# Editing a minibinder against a PD(D/E)XK endonuclease domain

The target was a PD(D/E)XK endonuclease domain-containing protein from Sphingomonadales, possibly represented here by a single domain. The site was a largely helical surface mixing hydrophobic and charged side chains, and the binder was a helical miniprotein of 64 residues.

Target sequence: MTEKLTSGAMEVVNRNALVTVALGRGYNVFFPVHDNGIDLLLLSEATGEVRLVQLKSRWTIDVKYGGRNIWIAFPDSGEWYVVPHDELVLIGEKHTKTKSWAKGSYSKAPISVADRLALEPYRFGDPQQIQERAIEQATD

Starting binder: LRKKYDSISNPKAKEFFLKLANKNEAEFRKIALAFYQKYKDDKKIIKEAFKIARFFRELQEAAQ

A model of the two together, with the target as the first chain:
């Protein structure tokens, strides 16, 4: 069977997954009319905090996001993370010494256990668990 | 909590566990990042620390 999704379909799947975990964390999601380097906004409904988010398919740092208060949202091993870009640069300091970074960006998958320790505070969770929680509430 | 703490044999991991107890999100982040920076090349202690960090995060999530 050749049931692989196209890259465009995968982008939509990832975007929907992020929406799911964001809602589970009390964030509403807004999509800009013009895609100028920001894929979506997260708004905390409890606090009013706004996060400018660039959606990625994997752990990614990019020179163009430096110093701009941009958050990177990405999945790894079924878990979603939403992390300030400049925090990812600090955590991944060793990758800033690569030729890829000198040319603009670096990405990796899967993230290491050390990465997972450092990123645990930024973990939004598993969209499947949010969906299961909603099903359980509907059956009560 | 005491049973989880007592199950940890490594002294560095026990210390990490004590530091994370009763911490808010901002404090948790600082402690986890400091531990990561100090021990990032020691895969054994990092794996143990990750399990501890996830344990506390799941407790916090269950309490909400």
């Amino acid at each position: 069977m050749t049931e692989k999704l196209t890259s465009g379909a995968m982008e939509v799947v990832n975007r929907n997954a992020l929406v799911t975990v964001a809602l589970g964390r009390g964030y509403n999601v807004f999509f800009p009319v013009h895609d100028n380097g920001i894929d979506l906004l997260l708004l905390s409904e409890a606090t009013g905090e706004v996060r400018l988010v660039q959606l990625k398919s994997r752990w990614t740092i990019d020179v163009k996001y430096g110093g701009r208060n941009i958050w990177i949202a990405f999945p790894d091993s079924g878990e979603w993370y939403v992390v300030p870009h400049d925090e990812l640069v600090l955590i991944g300091e060793k990758h800033t010494k690569t030729k890829s970074w000198a040319k603009g960006s670096y990405s990796k998958a899967p993230i290491s256990v050390a990465d997972r320790l450092a990123l645990e505070p930024y973990r939004f969770g598993d969209p499947q668990q949010i969906q299961e929680r909603a099903i359980e509430q509907a059956t009560d | 909590l005491r049973k989880k703490y007592d199950s940890i044999s490594n002294p560095k991991a026990k210390e990490f566990f004590l530091k994370l107890a009763n911490k808010n999100e901002a404090e948790f982040r600082k402690i986890a990042l400091a531990f990561y920076q100090k021990y990032k090349d020691d895969k054994k202690i990092i794996k143990e620390a990750f399990k501890i960090a996830r344990f506390f995060r799941e407790l916090q999530e269950a309490a909400q």

Every structure and every verdict on binding came from computation, not measurement. In the starting model, binder helices 3 and 4 lay against the target's stretch from Val113 to Arg123, with further contacts around Ile91 and Arg25. Each trial was compared with the working design, the best up to that point.

## Trial 1

Gln37Arg + Glu61Leu was predicted to boost binding greatly. On helix 3, Gln37 had grazed the target's Leu90, while Arg37 found no stable partner. On helix 4, Leu61 only brushed the target's Arg25 and Arg123, which had formed salt bridges with Glu61. Binder Glu58 now paired with Arg123. These contacts did not readily explain the gain, and neither edit could be credited alone. Both entered the working design.

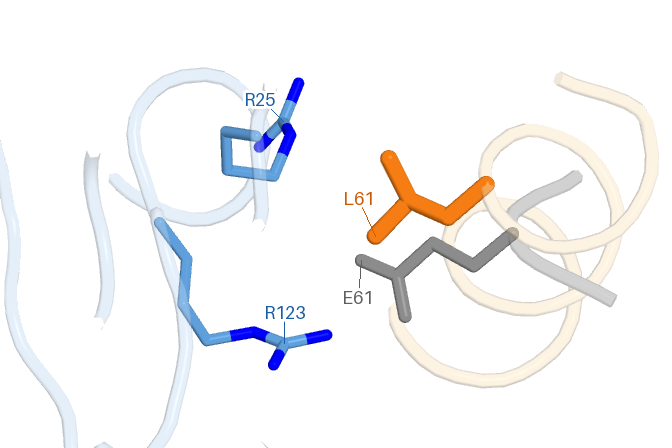
Glu61Leu beside target Arg25 and Arg123, with the old side chain gray, the new one orange and target residues blue. Only one of the repeated predictions is pictured each time, with dashes for its possible hydrogen bonds; the text counts only contacts that most of the models share.

## Trial 2

With Phe16Tyr + Arg29Phe, computed binding went down sharply. On helix 2, Tyr16 kept little of Phe16's contact with target Leu117. On helix 3, Arg29 had rested against target Pro121 and Tyr122; Phe29 kept Tyr122 but turned toward Glu87, Leu90, Ile91 and Ala118. The binder shifted, and its Tyr36 lost a hydrogen bond to the target's Ile91 backbone. Both edits were discarded.

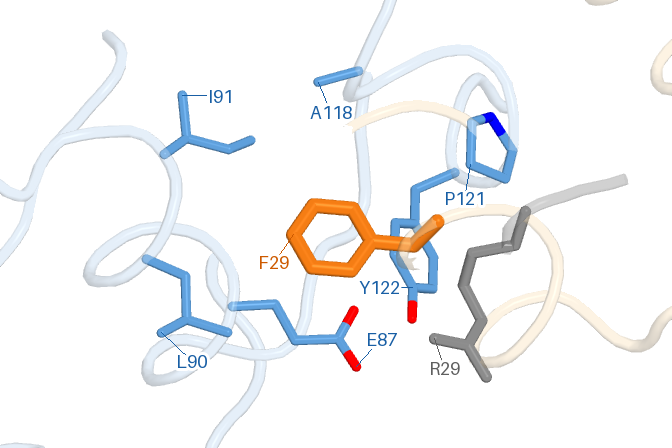
Arg29Phe with target Glu87, Leu90, Ile91, Ala118, Pro121 and Tyr122.

## Trial 3

Phe50Ala left predicted binding about the same. The helix 4 ring had covered target Val113, Arg116 and Leu117, whereas alanine reached only Leu117, and nearby binder Ala53 gained contact with target Glu120. The ring appeared dispensable despite its broad footprint, but the edit was not kept.

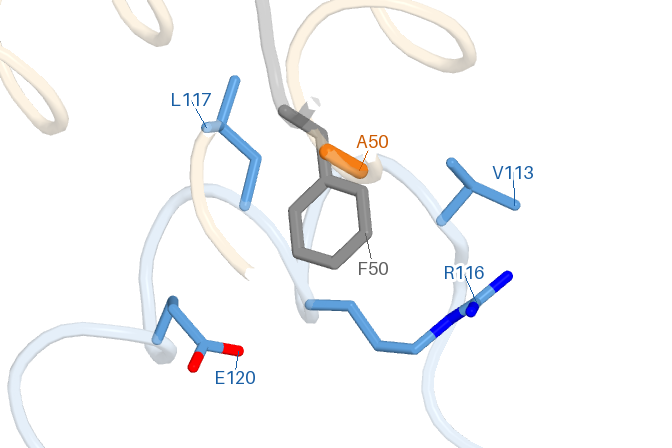
Phe50Ala with target Val113, Arg116, Leu117 and Glu120.

## Trial 4

Glu25Gly was expected to reduce affinity severely and was dropped. Binder Glu25 had no steady partner on the target, and glycine merely skimmed Tyr122. Yet the binder moved, separating its Phe16 from target Leu117 and its Arg29 from Pro121. Glycine favors helices poorly, so it may have loosened helix 3.

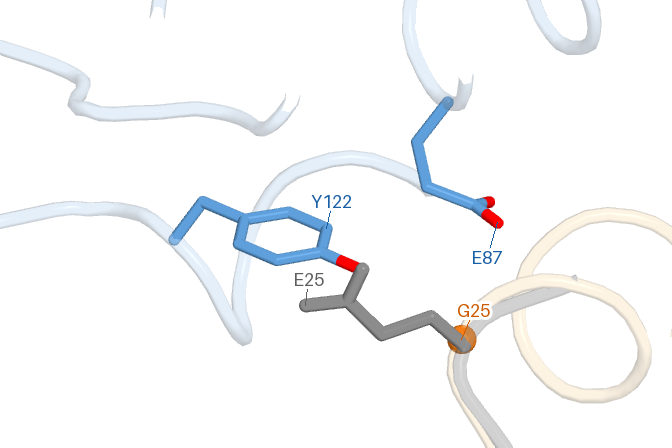
Glu25Gly near target Glu87 and Tyr122, with the old binder laid onto the new pose.

## Trial 5

Ala49Val was computed to be roughly neutral. Both side chains on helix 4 touched target Leu117, while binder Leu33 lost contact with target Ala118. There seemed to be room for valine but no reward for it, and Ala49 stayed.

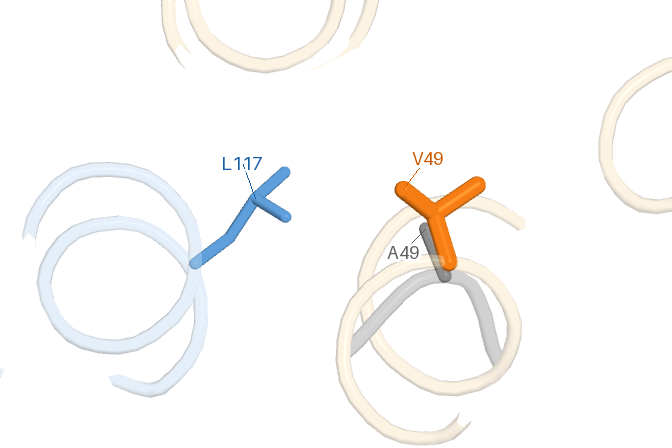
Ala49Val beside target Leu117.

## Trial 6

Computed binding hardly moved with Arg57Trp. Like arginine, tryptophan lay against target Glu120 and Pro121, though its hydrogen bond went to the backbone of Glu120 instead of Pro121. It also removed a positive charge near target Arg25. Either large hydrogen-bond donor apparently suited this helix 4 position, and Arg57 was retained.

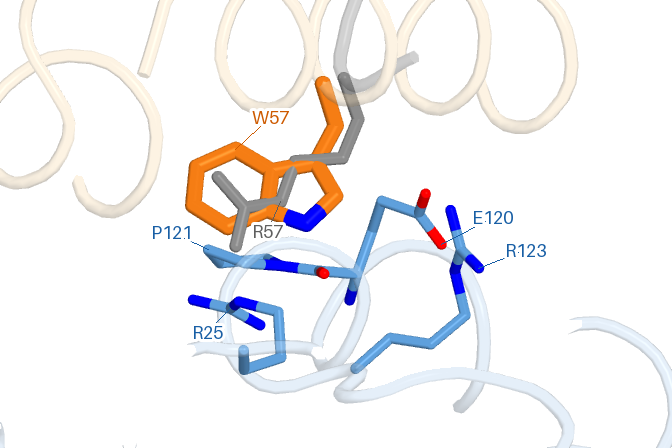
Arg57Trp with target Arg25, Glu120, Pro121 and Arg123.

## Trial 7

Lys47Ala + Arg54Ile was computed to be highly unfavorable. On helix 4, Lys47 had touched target Val113, and Arg54 had formed a salt bridge with Glu120 while lying near Arg116 and Arg123. The variant could not be placed reliably on the target. Losing long, charged side chains may have mattered, but their effects could not be separated. Neither edit was kept.

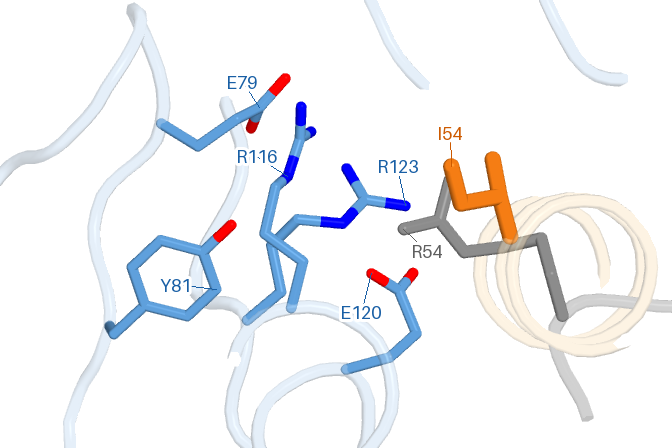
Arg54Ile with target Glu79, Tyr81, Arg116, Glu120 and Arg123.

## Trial 8

Arg29Trp was predicted to diminish binding drastically and was rejected. Arginine had lain along target Pro121 and Tyr122, but tryptophan gave no dependable model of the complex. A broad, rigid ring may be a poor substitute for a flexible, charged chain here.

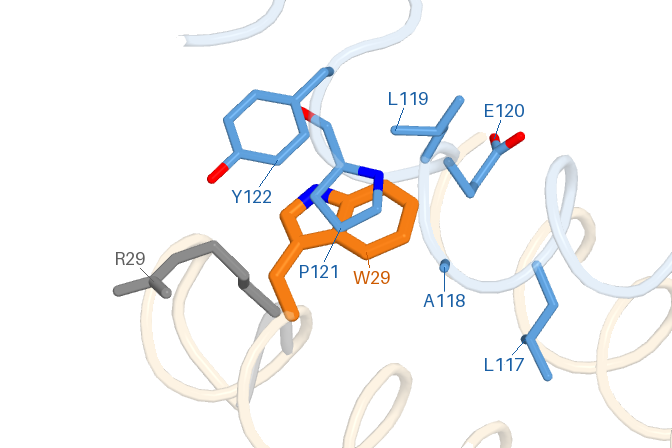
Arg29Trp near target Leu117, Ala118, Pro121 and Tyr122, with the variant laid onto the earlier design's pose.

## Trial 9

For Ile46Leu, the expected reduction in affinity was large. Isoleucine on helix 4 had met target Val113 and Ala114; leucine met only Ala114. The two are isomers, so the position of the branch probably mattered, although one lost contact was a thin explanation for such a drop. Ile46 remained.

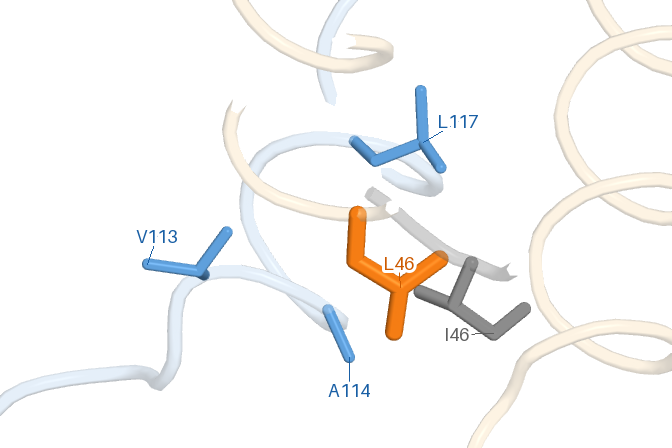
Ile46Leu with target Val113, Ala114 and Leu117.

## Trial 10

Phe50Tyr made little difference to predicted binding and was not adopted. Tyrosine preserved the contacts with target Val113, Arg116 and Leu117, while binder Arg54 switched its salt bridge from target Glu120 to Glu79. Together with the alanine result, this suggested a permissive position.

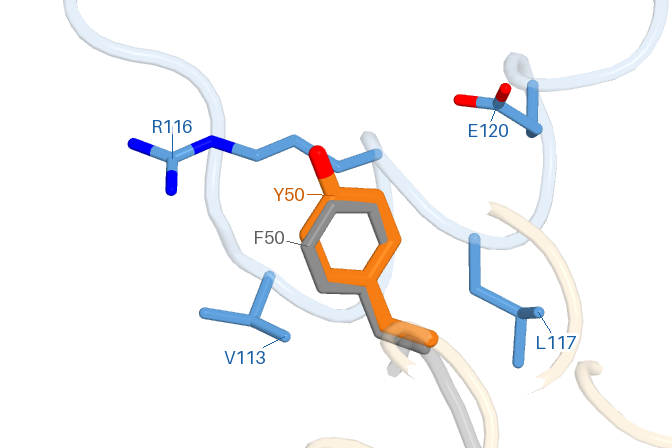
Phe50Tyr with target Val113, Arg116, Leu117 and Glu120.

## Trial 11

Arg29Ile + Leu33Ile sent computed binding steeply down. Arg29 had contacted target Pro121 and Tyr122, and Leu33, a turn along helix 3, had contacted Ile91 and Ala118. No trustworthy placement emerged for the variant. Isoleucine branches close to the backbone and might have fitted poorly at either position. The pair was set aside.

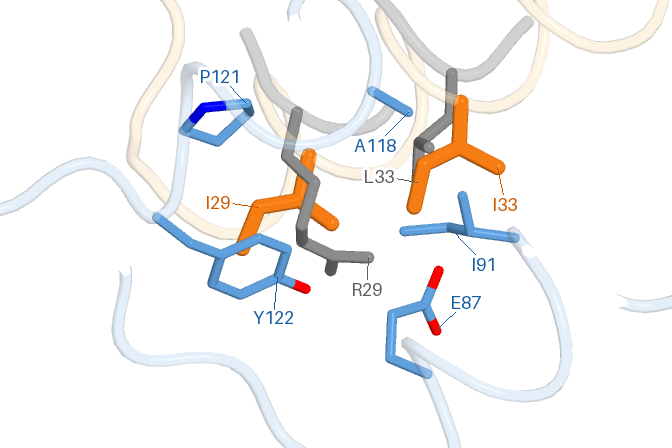
Arg29Ile + Leu33Ile with target Glu87, Ile91, Ala118, Pro121 and Tyr122.

## Trial 12

Tyr36Lys was expected to enhance affinity. Lysine on helix 3 kept tyrosine's hydrogen bond to the target's Ile91 backbone and its contact with Ala114. It gave up packing against Ile91 and Ala118 but added a salt bridge to Asp115. Binder Arg37 also gained a salt bridge to target Glu93 and a hydrogen bond to the Leu90 backbone. Matching this acidic patch with positive charges plausibly outweighed the lost ring, and Lys36 joined the working design.

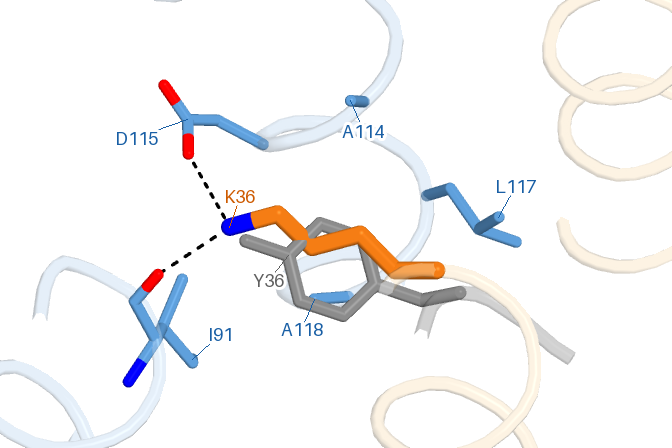
Tyr36Lys with target Ile91, Ala114, Asp115, Leu117 and Ala118.

## Trial 13

Phe28Trp + Arg37His was predicted to diminish binding substantially. On helix 3, Trp28 added target Glu120 to Phe28's contact with Pro121. His37, shorter than arginine and mostly uncharged, lost the bonds to target Leu90 and Glu93 and only grazed the latter. That loss was a plausible cause, though the tryptophan could not be cleared. Both edits were dropped.

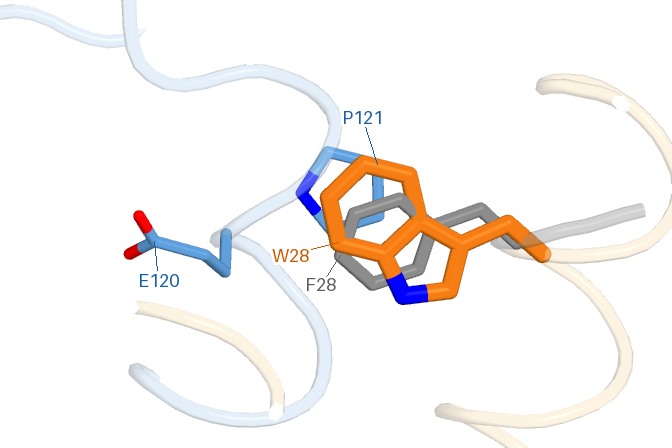
Phe28Trp beside target Glu120 and Pro121.

## Trial 14

Arg29Leu was computed to be strongly unfavorable, even though it removed a positive charge near target Arg51. Leucine kept Tyr122 but traded Pro121 for Glu87 and Ile91, while binder Leu33 slid from Ile91 to Leu90. Phe29 had also left Pro121, suggesting that arginine's reach and polar tip helped seat helix 3. Arg29 stayed.

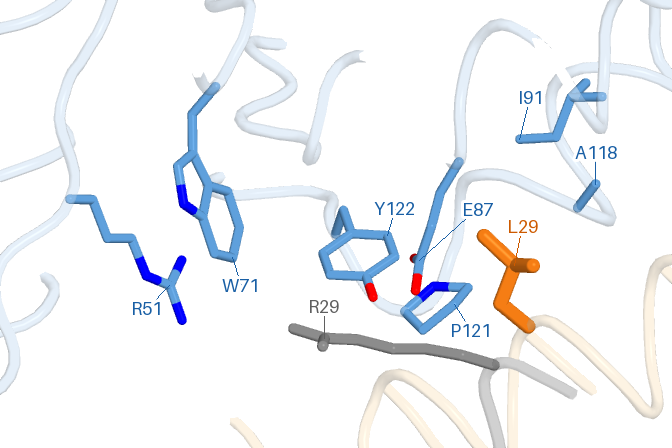
Arg29Leu with target Arg51, Trp71, Glu87, Ile91, Pro121 and Tyr122.

## Trial 15

Computed binding fell a long way with Ala32Phe, which was discarded. Alanine on helix 3 had sat against target Leu117, and the variant's position on the target was uncertain. The helix probably approached too closely to leave room for a ring.

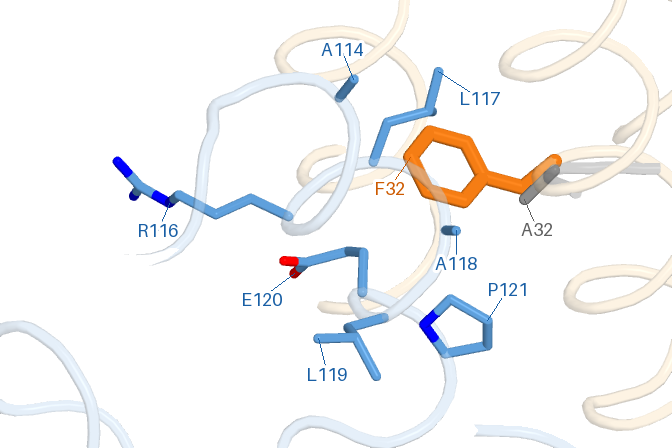
Ala32Phe near target Ala114, Leu117, Ala118 and Pro121, with the variant laid onto the earlier design's pose.

## Trial 16

Arg54Gln was expected to leave affinity essentially unchanged. Glutamine still touched target Glu120, losing the salt bridge but also the like-charge proximity to Arg116 and Arg123. These effects may have cancelled, so a lost charge at binder position 54 seemed insufficient to explain trial 7. Arg54 was kept.

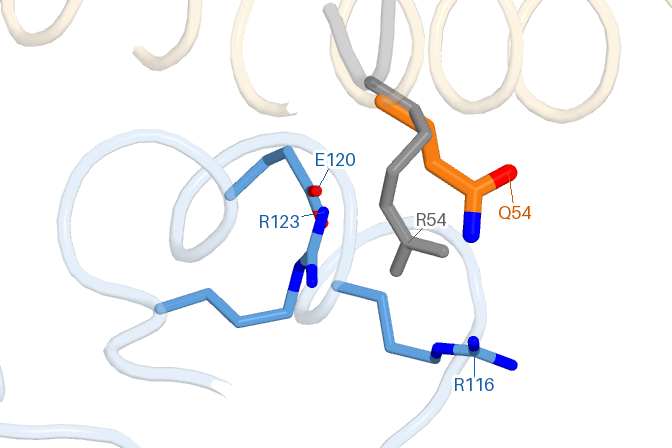
Arg54Gln with target Arg116, Glu120 and Arg123.

## Trial 17

Phe16Gln was predicted to diminish binding heavily and was not carried forward. Phenylalanine had leaned on target Leu117, whereas glutamine yielded no reliable arrangement of the two chains. A polar group may have disrupted hydrophobic packing at the interface or within the binder.

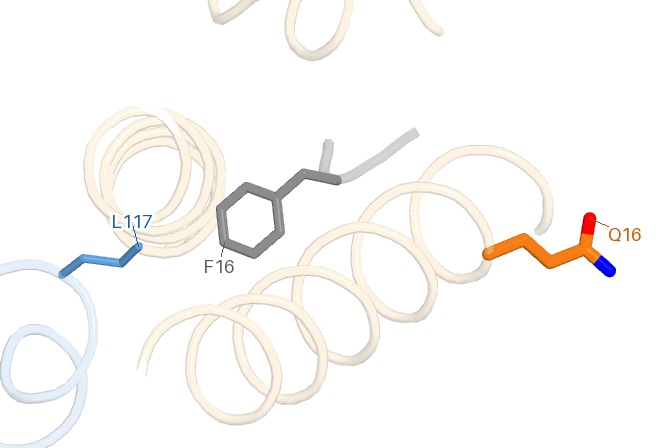
Phe16Gln near target Leu117, with the variant laid onto the earlier design's pose.

## Trial 18

Phe16Tyr + Phe50Met was computed to be very unfavorable, and neither edit was kept. Tyr16 still contacted target Leu117, and Met50 kept Arg116 and Leu117 while exchanging Val113 for Glu120. These small changes explained little. Since position 50 had tolerated other edits, suspicion fell on the Tyr16 hydroxyl, though it was never tested alone.

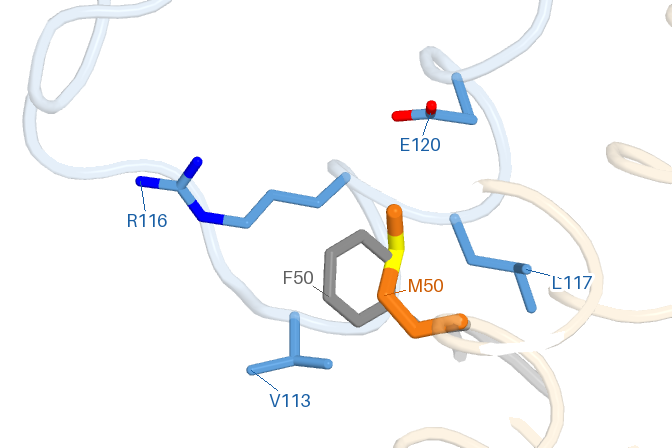
Phe50Met with target Val113, Arg116, Leu117 and Glu120.

## The final design and what the target wants

The best design came from trial 12 and carried Tyr36Lys + Gln37Arg + Glu61Leu. Its interface was modelled with confidence, and its predicted binding was far stronger than that of the start.

Final binder: LRKKYDSISNPKAKEFFLKLANKNEAEFRKIALAFKRKYKDDKKIIKEAFKIARFFRELQLAAQ

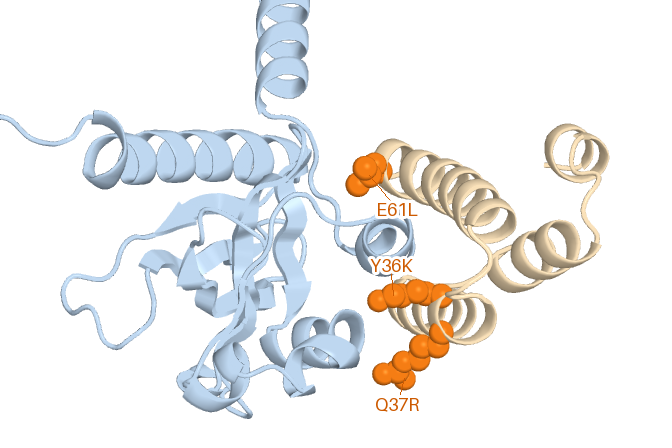
The whole final complex, with the target pale blue, the binder pale orange and side chains that differ from the start as orange spheres.

The predictions favored a close hydrophobic fit around target Val113, Ala114 and Leu117, supplied by binder Phe16, a small Ala32 and a β-branched Ile46. Over target Pro121 and Tyr122 they favored Arg29, with Phe28 alongside. At the acidic edge they favored long, positive side chains: binder Lys36 reaching Asp115 and Arg37 reaching Glu93, both also donating hydrogen bonds to the target backbone. Near target Arg25 and Arg123, the best model used binder Leu61 and Glu58, though their individual value was not established.

Binder positions 49, 50, 54 and 57 accepted the single edits tried without predicted gain. The predictions argued against hydrophobic replacements for Arg29, a bulky ring at 32, leucine at 46, a polar side chain at 16 and glycine at 25, even though that last position had no steady contact with the target.